Target, a RelA/SpoT family protein from Streptococcus sanguinis: MEKNLKEILSQFDSTKNNYERLLEYIEATIKSLMENEKIQIHEIKGRIKDKESLSKKIETKDYKYSSLSDITDICGIRIITYFSDDVDKIASLLEEEFDLDKENSIDKRKPKILLNLAMYLYTIY
Binder, the starting nanobody: QVQLVESGGGLVQPGGSLRLSCAASGITYRNYLMGWYRQAPGKQRELVARSIFRRVKDYADSVKGRFTISRDNDKSTVYLQMNSLKPEDTAVYYCNIVSFSLRIPPLEDSWGQGTQVTVSS

Computed backbone of the complex, before any changes:
């Protein structure tokens, strides 16, 4: 139980730079897709859980995780659009471009939406 | 183990064309970035063209409009079509692949051996 926590945090430390590189690639891809489709976005922001948040999640989930790969929301990307009618188009473009993990992705096509590989899609209006 | 085999380099006159190929094997993850870099003698390796995921392409300013990157995912192969070649395009061209899982990115960063492109009268 606590042994798994130590191992997961060690895995996180050794792979954090790879998460940062992944977010950079995904952000660049999303920006290029939006530019090509002439879709204005307000904000795109990536995030990575810090170790405190990761530890708390493992503890509150009763140590059910056996490795870092079991935790699907270690990083996420938030996309905020100006117009709500762009949300479905953006979601479709992302589904075509990325090999999404459908089991852990939540398709939220509302002003406060969640779609991804731990991605969140919002409208600012 | 990712292995990369590059081909298509050679000697060509200014204004000519070449098509580089890079065939990959042993890719573990389905999501990958494929690209071409080049290094001229005495210079640092620089990005030429990069295909990010399925359709996003990124080109160096010096090759925009002349070079086209494409990929055949069924064959795990990336191509670089080089048109209107100039003497300044002379370099060793390297294929690069970065593959990863979107959830957990253990990145596999692999390079080819390089193929020489020479543009000379």
């Amino acid at each position: 139980m606590e042994k798994n926590l130590k191992e997961i945090l060690s895995q996180f430390d050794s792979t954090k730079n790879n998460y940062e590189r992944l977010l950079e690639y995904i952000e660049a891809t999303i920006k290029s897709l939006m530019e090509n489709e002439k879709i204005q976005i307000h904000e795109i922001k990536g995030r990575i859980k810090d170790k405190e948040s990761l530890s708390k999640k493992i503890e509150t989930k009763d140590y059910k995780y056996s490795s870092l790969s079991d935790i699907t929301d270690i990083c996420g990307i938030r996309i905020i659009t100006y117009f709500s009618d762009d949300v479905d188009k953006i979601a479709s473009l992302l589904e075509e471009e990325f090999d999404l993990d459908k089991e852990n992705s939540i398709d939220k096509r509302k002003p406060k939406i969640l779609l991804n590989l731990a991605m969140y899609l919002y409208t600012i209006y | 183990q990712v292995q990369l085999v590059e081909s298509g380099g050679g000697l060509v006159q200014p204004g000519g064309s070449l098509r580089l190929s890079c065939a990959a094997s042993g890719i573990t993850y389905r999501n990958y970035l494929m690209g071409w870099y080049r290094q001229a003698p005495g210079k640092q390796r620089e990005l030429v063209a990069r295909s990010i995921f399925r359709r996003v392409k990124d080109y160096a300013d010096s090759v925009k409009g002349r070079f086209t990157i494409s990929r055949d995912n069924d064959k795990s192969t990336v191509y670089l079509q080089m048109n209107s070649l100039k003497p300044e395009d002379t370099a060793v061209y390297y294929c690069n692949i970065v593959s990863f899982s979107l959830r957990i990115p253990p990145l596999e960063d692999s390079w080819g051996q390089g193929t020489q492109v020479t543009v000379s009268s």

RelA/SpoT proteins manage the alarmone (p)ppGpp, which helps bacteria survive starvation. The sequence shown may be one domain of the protein. Every structure here is modelled, and every outcome is a predicted change in binding, not a measured one.

The site is mostly helical, running from T15 to E37 and from L93 to F98, with D99, N116 and L117 in loops. It mixes greasy residues (L22, I26, L33, F98), an aromatic one (Y25), a positive one (R21) and a band of acids (E35, E37, E96, E97, D99). Residues are numbered sequentially along each chain, so conventional antibody numbering may differ. The model has no pose it trusts for the starting nanobody, which is the first parent.

## Candidate 1: L102I

L102I, in CDR3, leaves the predicted ranking essentially unchanged, so the parent stays. The mutation swaps one greasy, branched side chain for another of the same size, a mild change that may explain the flat result. With no trusted pose before or after, there are no contacts to check that against.

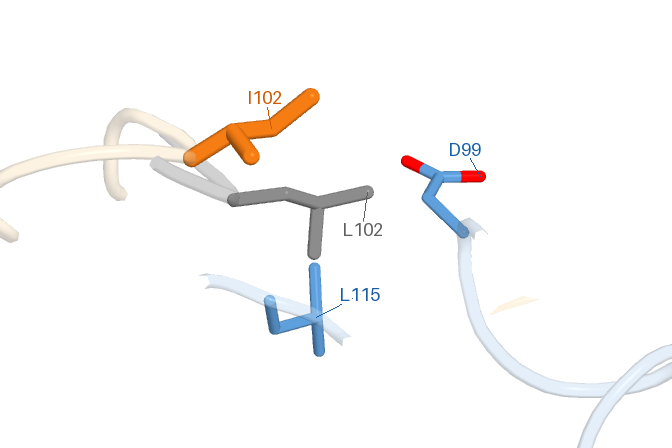
L102I in CDR3, with the old side chain in gray, the new one in orange and the target's D99 and L115 in blue. Dashes in these pictures mark polar contacts in a single prediction; only those that persist from model to model count as bonds in the text.

## Candidate 2: R55M, R103L, I104N, L107F

This set puts R55M in CDR2 beside R103L, I104N and L107F in CDR3. It ranks level with the parent in silico, and the parent stays. Two positive charges disappear and a polar side chain replaces a greasy one, yet the prediction hardly moves. Neither design has a reliable pose, so the contacts cannot say whether the mutations are harmless or offset each other.

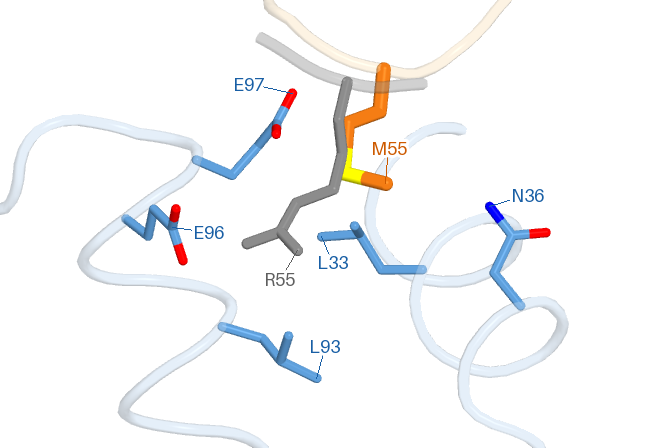
R55M in CDR2, near the target's L33, N36, L93, E96 and E97.

## Candidate 3: F100Y, R103N, P105K

Three CDR3 mutations, F100Y, R103N and P105K, together underperform the parent in silico, and none is kept. F100Y adds a hydroxyl to an aromatic ring, R103N removes a positive charge, and P105K introduces one. The model still offers no dependable pose, so the drop cannot be pinned on any of them.

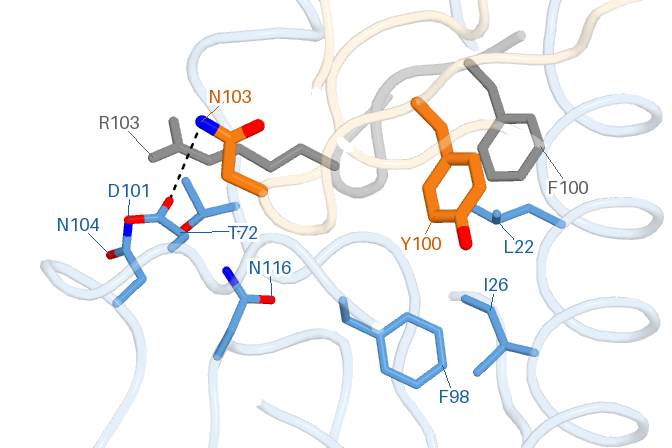
F100Y and R103N in CDR3, near the target's L22, I26, F98, D101 and N116.

## Candidate 4: V56A

V56A, in CDR2, outperforms the parent in silico and becomes the new parent. Because it is a single mutation, the gain is its own. The model now settles on a pose: A56 lies against the target's T29, and its backbone hydrogen-bonds to E97. A plausible reason is size, since alanine takes less room than valine and may let this loop sit closer to the helix.

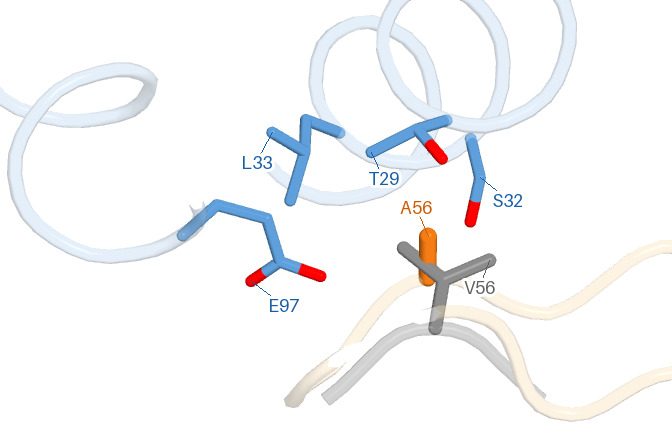
V56A in CDR2, near the target's T29, S32, L33 and E97.

## Candidate 5: L102I, P105V, D109E

L102I, P105V and D109E, all in CDR3, rank higher together than the parent and are carried forward. I102 gains only a slight touch on the target's L115. P105 holds N18 through a backbone hydrogen bond and packs on Y19 and L22, whereas V105 packs on T15 and Y19. E109 keeps D109's salt bridge with R21, as expected when the negative charge is retained. Elsewhere, the binder's F53 gains packing on L115 and its R55 on L33. The contacts do not show which mutation matters most.

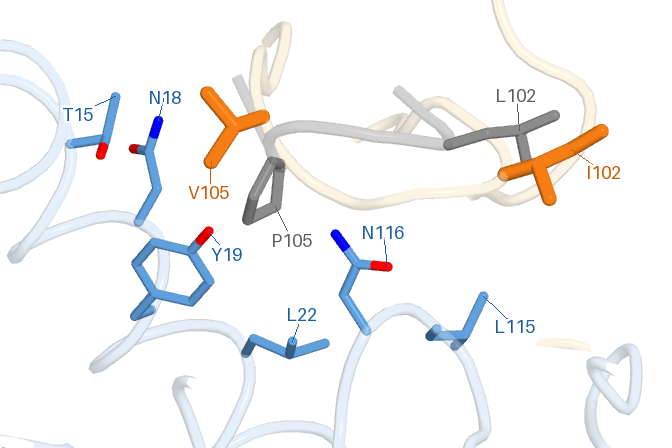
L102I and P105V in CDR3, near the target's T15, N18, Y19, L22 and L115.

## Candidate 6: F100Y

F100Y, now alone, ranks far lower than the parent in silico and is dropped. In the parent, F100 packs on the target's L22 from CDR3; with tyrosine the model loses its confident pose. The only chemical change is an added hydroxyl, which may be poorly placed beside a greasy leucine in this particular arrangement.

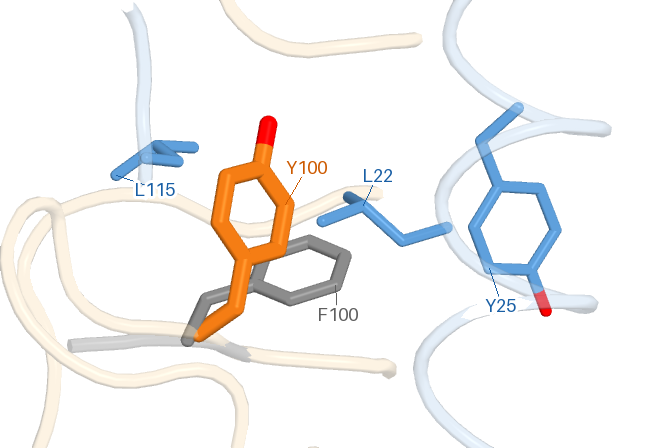
F100Y in CDR3, near the target's L22, Y25 and L115.

## Candidate 7: A56V, I104L, L107D

A56V in CDR2 combines with I104L and L107D in CDR3, and the candidate falls far below the parent. In the parent, A56 packs on the target's T29 with a backbone hydrogen bond to E97, I104 packs on L22 and L115, and L107 packs on N18. No reliable pose survives. A56V restores the bulkier starting residue, and L107D puts a charge where a greasy side chain was; either could hurt, but the set does not separate them.

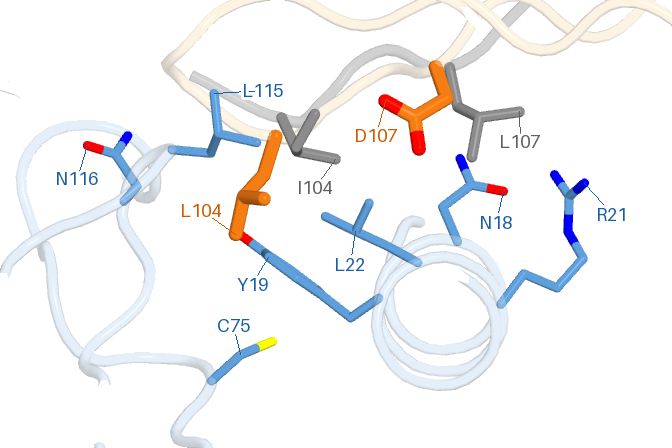
I104L and L107D in CDR3, near the target's N18, R21, L22 and L115.

## Candidate 8: D58A, R103K, L107F

D58A in CDR2, with R103K and L107F in CDR3, ranks far lower than the parent, which stays. D58 makes only slight contact with the target's A28, R103 forms a salt bridge with the target's D101, and L107 packs on N18. All of this goes when the pose is lost. R103K keeps the positive charge, so charge loss at 103 is not the explanation; the contacts leave the cause open.

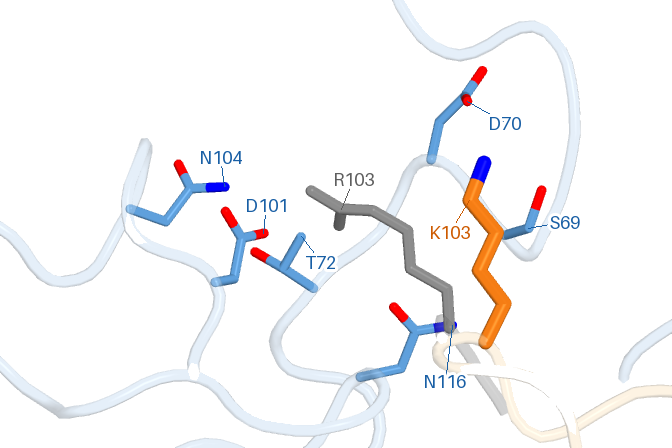
R103K in CDR3, near the target's D70, T72, D101, N104 and N116.

## Candidate 9: D58Y

D58Y, a single mutation in CDR2, underperforms the parent by a wide margin in silico and is not kept. D58 only grazes the target's A28, so little contact is given up directly, yet the confident pose disappears. Tyrosine is much larger than aspartate, and this pose may have no room for it.

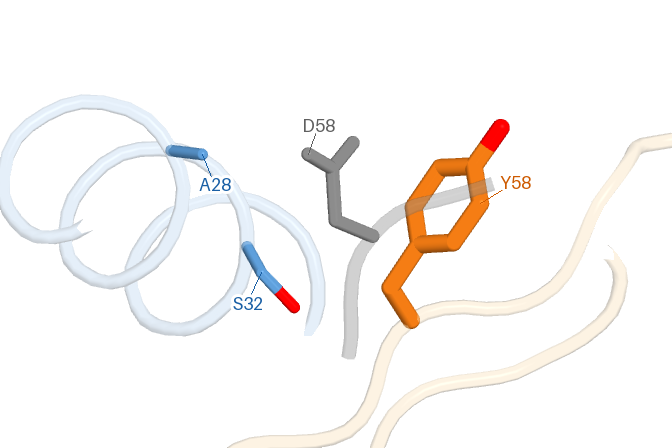
D58Y in CDR2, near the target's A28 and S32.

## Candidate 10: F53L, K57H, F100M, L107S

F53L and K57H in CDR2 join F100M and L107S in CDR3. The result ranks far below the parent, which is retained. F53 packs on the target's I26, E97, F98 and L115; K57 uses its backbone to hydrogen-bond S32; F100 packs on L22 and L107 on N18. The model trusts none of this after the change. Two aromatic rings and a greasy side chain are lost at once, a likely but unseparated cost.

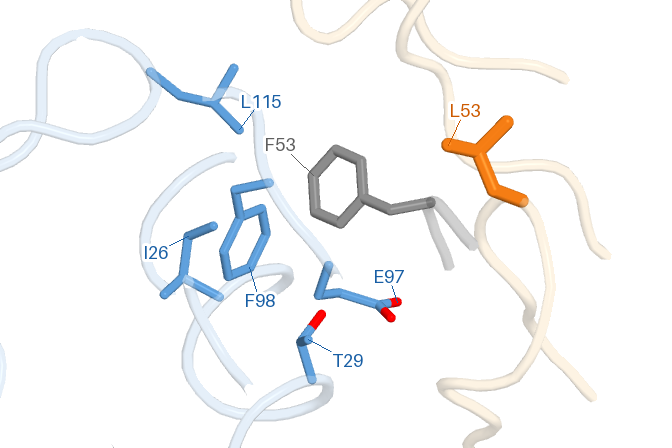
F53L in CDR2, near the target's I26, T29, E97, F98 and L115.

## Candidate 11: I52S, D58Y, F100Y

I52S and D58Y in CDR2, with F100Y in CDR3, outperform the parent in silico as a set, and all three are carried forward. The pose shifts. I52 packed on the target's A28, while S52 hydrogen-bonds to E97, a polar partner that suits serine. Y58 brushes S32, and Y100 leaves L22 to pack on F98. R54 gains packing on E96, and A56 on S32 and L33, but R50 loses a salt bridge with E24 and F53 its packing on I26 and E97. D58Y and F100Y each fail alone in the earlier parent, so their value depends on the surrounding design.

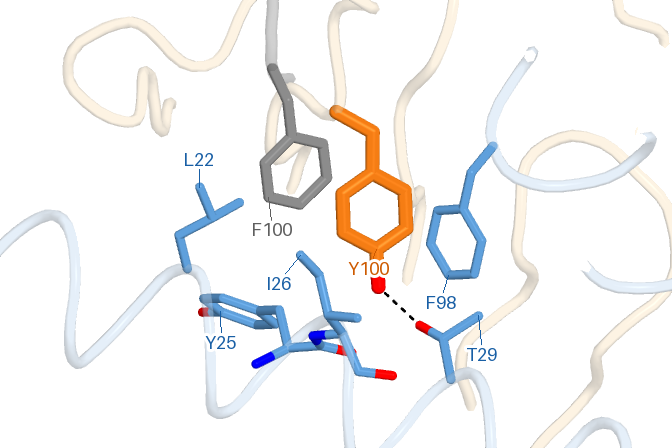
F100Y in CDR3, near the target's L22, Y25, I26, T29 and F98.

## Candidate 12: A56S, L107I, E109W

A56S in CDR2, plus L107I and E109W in CDR3, ranks far lower than the parent, which stays. S56 trades packing on the target's S32 and L33 for a side-chain hydrogen bond to the backbone of T29. I107 keeps N18 and L22 but loses R21 and Y25. E109 has a salt bridge with R21 and a hydrogen bond to Y25; W109 only packs on R21. Losing the negative charge opposite R21 probably costs something, though the share is unknown.

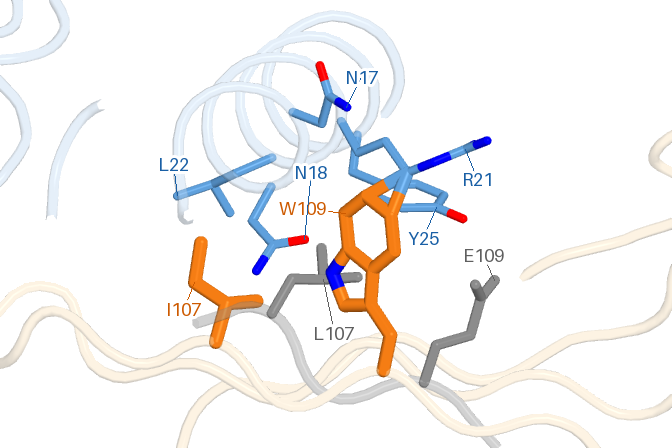
L107I and E109W in CDR3, near the target's N18, R21, L22 and Y25.

## Candidate 13: R54H, A56Y, P106T

With R54H and A56Y in CDR2 and P106T in CDR3, the candidate ranks below the parent and is set aside. H54 keeps the hydrogen bond to the backbone of the target's E96 and the packing on E96 and E97, but a hydrogen bond replaces R54's salt bridge with D99. Y56 gives up L33 for T29, and T106 touches N18 and L22 only lightly. I102 gains I26 and F98, yet the ranking still falls. Histidine's weaker positive charge may contribute.

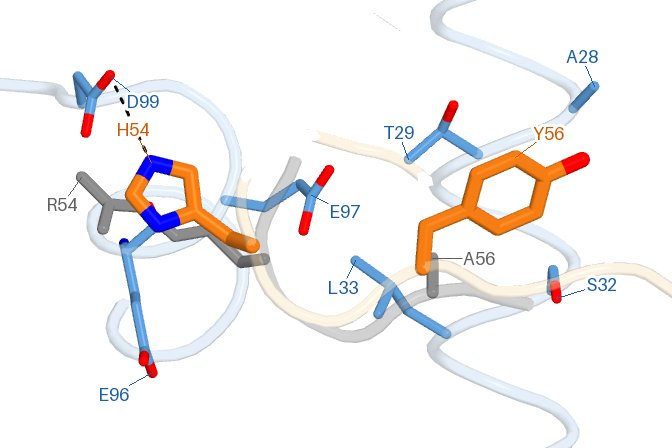
R54H and A56Y in CDR2, near the target's T29, S32, L33, E96 and D99.

## Candidate 14: L33N, S52L, Y100V, L107I

L33N in CDR1, S52L in CDR2, and Y100V and L107I in CDR3 together rank far below the parent, which remains. The binder's L33 packs on the target's Y25, S52 hydrogen-bonds to E97, Y100 packs on F98, and L107 packs on R21, L22 and Y25. The new design has no pose to trust. Leucine cannot make serine's side-chain hydrogen bond to E97, one probable loss among several.

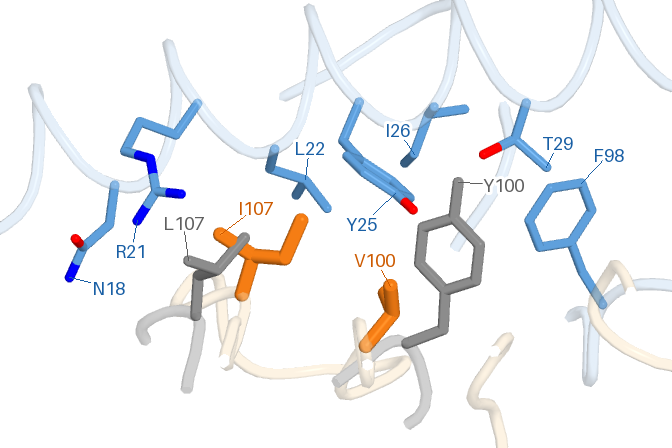
Y100V and L107I in CDR3, near the target's R21, L22, Y25, I26 and F98.

## Candidate 15: L33F, Y58F, L107M

L33F in CDR1, Y58F in CDR2 and L107M in CDR3 underperform the parent in silico and are not adopted. The direct contacts look healthy: F33 still packs on the target's Y25, F58 packs on A28 and S32, and M107 keeps R21, L22 and Y25. Losses lie in the backbone hydrogen bonds of residue 107 to N18 and K57 to N36, and in Y100's packing on F98. These may explain the drop, but not which mutation causes it.

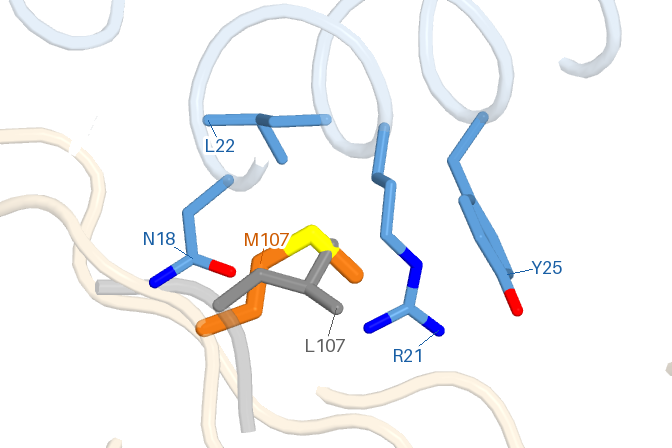
L107M in CDR3, near the target's N18, R21, L22 and Y25.

## Candidate 16: F53Y, R55L, Y58A, Y100H

F53Y, R55L and Y58A in CDR2, with Y100H in CDR3, rank far lower than the parent, which holds its place. F53 and Y58 make only slight contacts, and Y100 packs on the target's F98. R55 does more: it packs on L33 and L93, forms salt bridges with E37 and E96, and hydrogen-bonds E97 through its backbone. Leucine cannot replace that positive charge, a likely part of why the confident pose is lost.

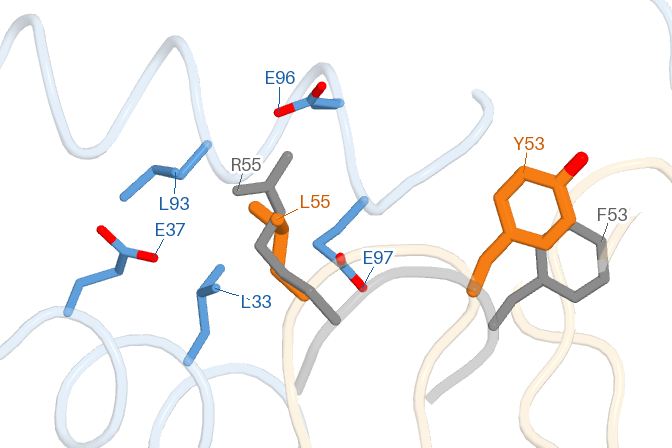
F53Y and R55L in CDR2, near the target's L33, E37, L93, E96 and E97.

## Candidate 17: L107I

L107I, tested alone in CDR3, ranks about level with the parent, so L107 stays. I107 reproduces the leucine's contacts: packing on the target's R21, L22 and Y25, and a backbone hydrogen bond to N18. Only R54's backbone hydrogen bond to E97 goes. Similar size and greasiness probably make the two interchangeable here. L107I alone therefore does not account for the steep falls of the sets that included it in this same parent.

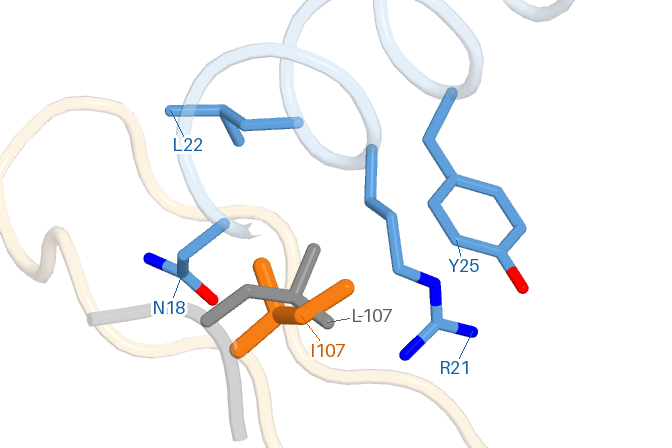
L107I in CDR3, near the target's N18, R21, L22 and Y25.

## Candidate 18: F53S, S101D, P106W, L107I

F53S in CDR2, with S101D, P106W and L107I in CDR3, ranks higher than the parent in silico, and all four are carried forward. S53, D101 and W106 have no steady contact with the target. I107 packs on N18, R21, L22 and Y25, I102 gains I26, and V105 gains packing and a backbone hydrogen bond at N18. R54 and A56 lose some contacts. L107I is neutral alone, so the gain probably needs the other mutations, but the contacts do not show how.

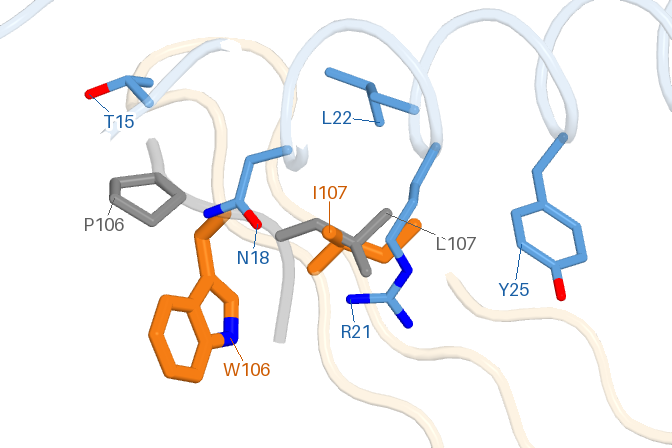
P106W and L107I in CDR3, near the target's T15, N18, R21, L22 and Y25.

## What this target wants from a binder

The last parent is the overall best, predicted to bind far better than the start through a moderately confident interface: QVQLVESGGGLVQPGGSLRLSCAASGITYRNYLMGWYRQAPGKQRELVARSSSRRAKYYADSVKGRFTISRDNDKSTVYLQMNSLKPEDTAVYYCNIVSYDIRIVWIEESWGQGTQVTVSS

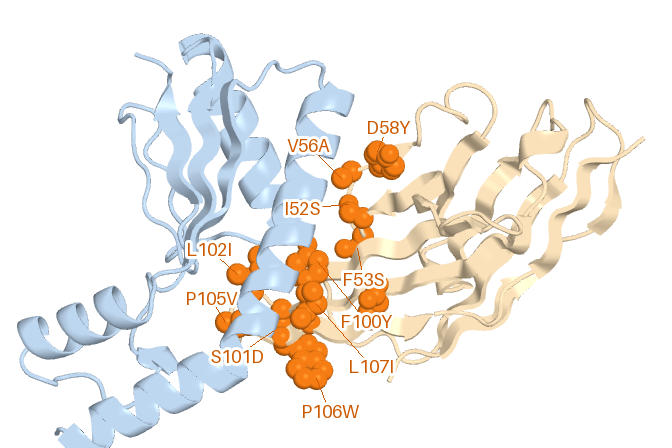
The whole final complex, with the target in pale blue, the binder in pale orange and the side chains that differ from the start as orange spheres.

The predictions favor a greasy CDR3 against the target's first helix. V105 covers T15, N18, Y19 and L22, I107 covers N18 to Y25, and I102 reaches I26, F98 and L117. At 107, leucine and isoleucine serve equally; aspartate, serine and methionine appear only in sets that rank lower. An acid at 109 pairs with R21, and the set with tryptophan there falls far.

Against the acidic band, CDR2 favors positive charge: R54 meets D99 and R55 meets E96, while framework K64, never varied, meets E35. The support for R55 is qualified, since R55M changes nothing in a set tested before any pose is trusted. S52 offers E97 a hydrogen bond.

Position 56 should stay small. Alanine beats valine on its own, and sets with valine, serine or tyrosine rank lower. The binder's L33 suits Y25, though its replacements are tested only in sets.

Position 100 favors an aromatic ring, but the choice depends on context: tyrosine fails alone in one parent and succeeds with I52S and D58Y. Y58 behaves the same way. It is therefore worth retesting a failed mutation once the pose changes, and avoiding bulk at 56, lost charge at 109 and several contact residues changed at once.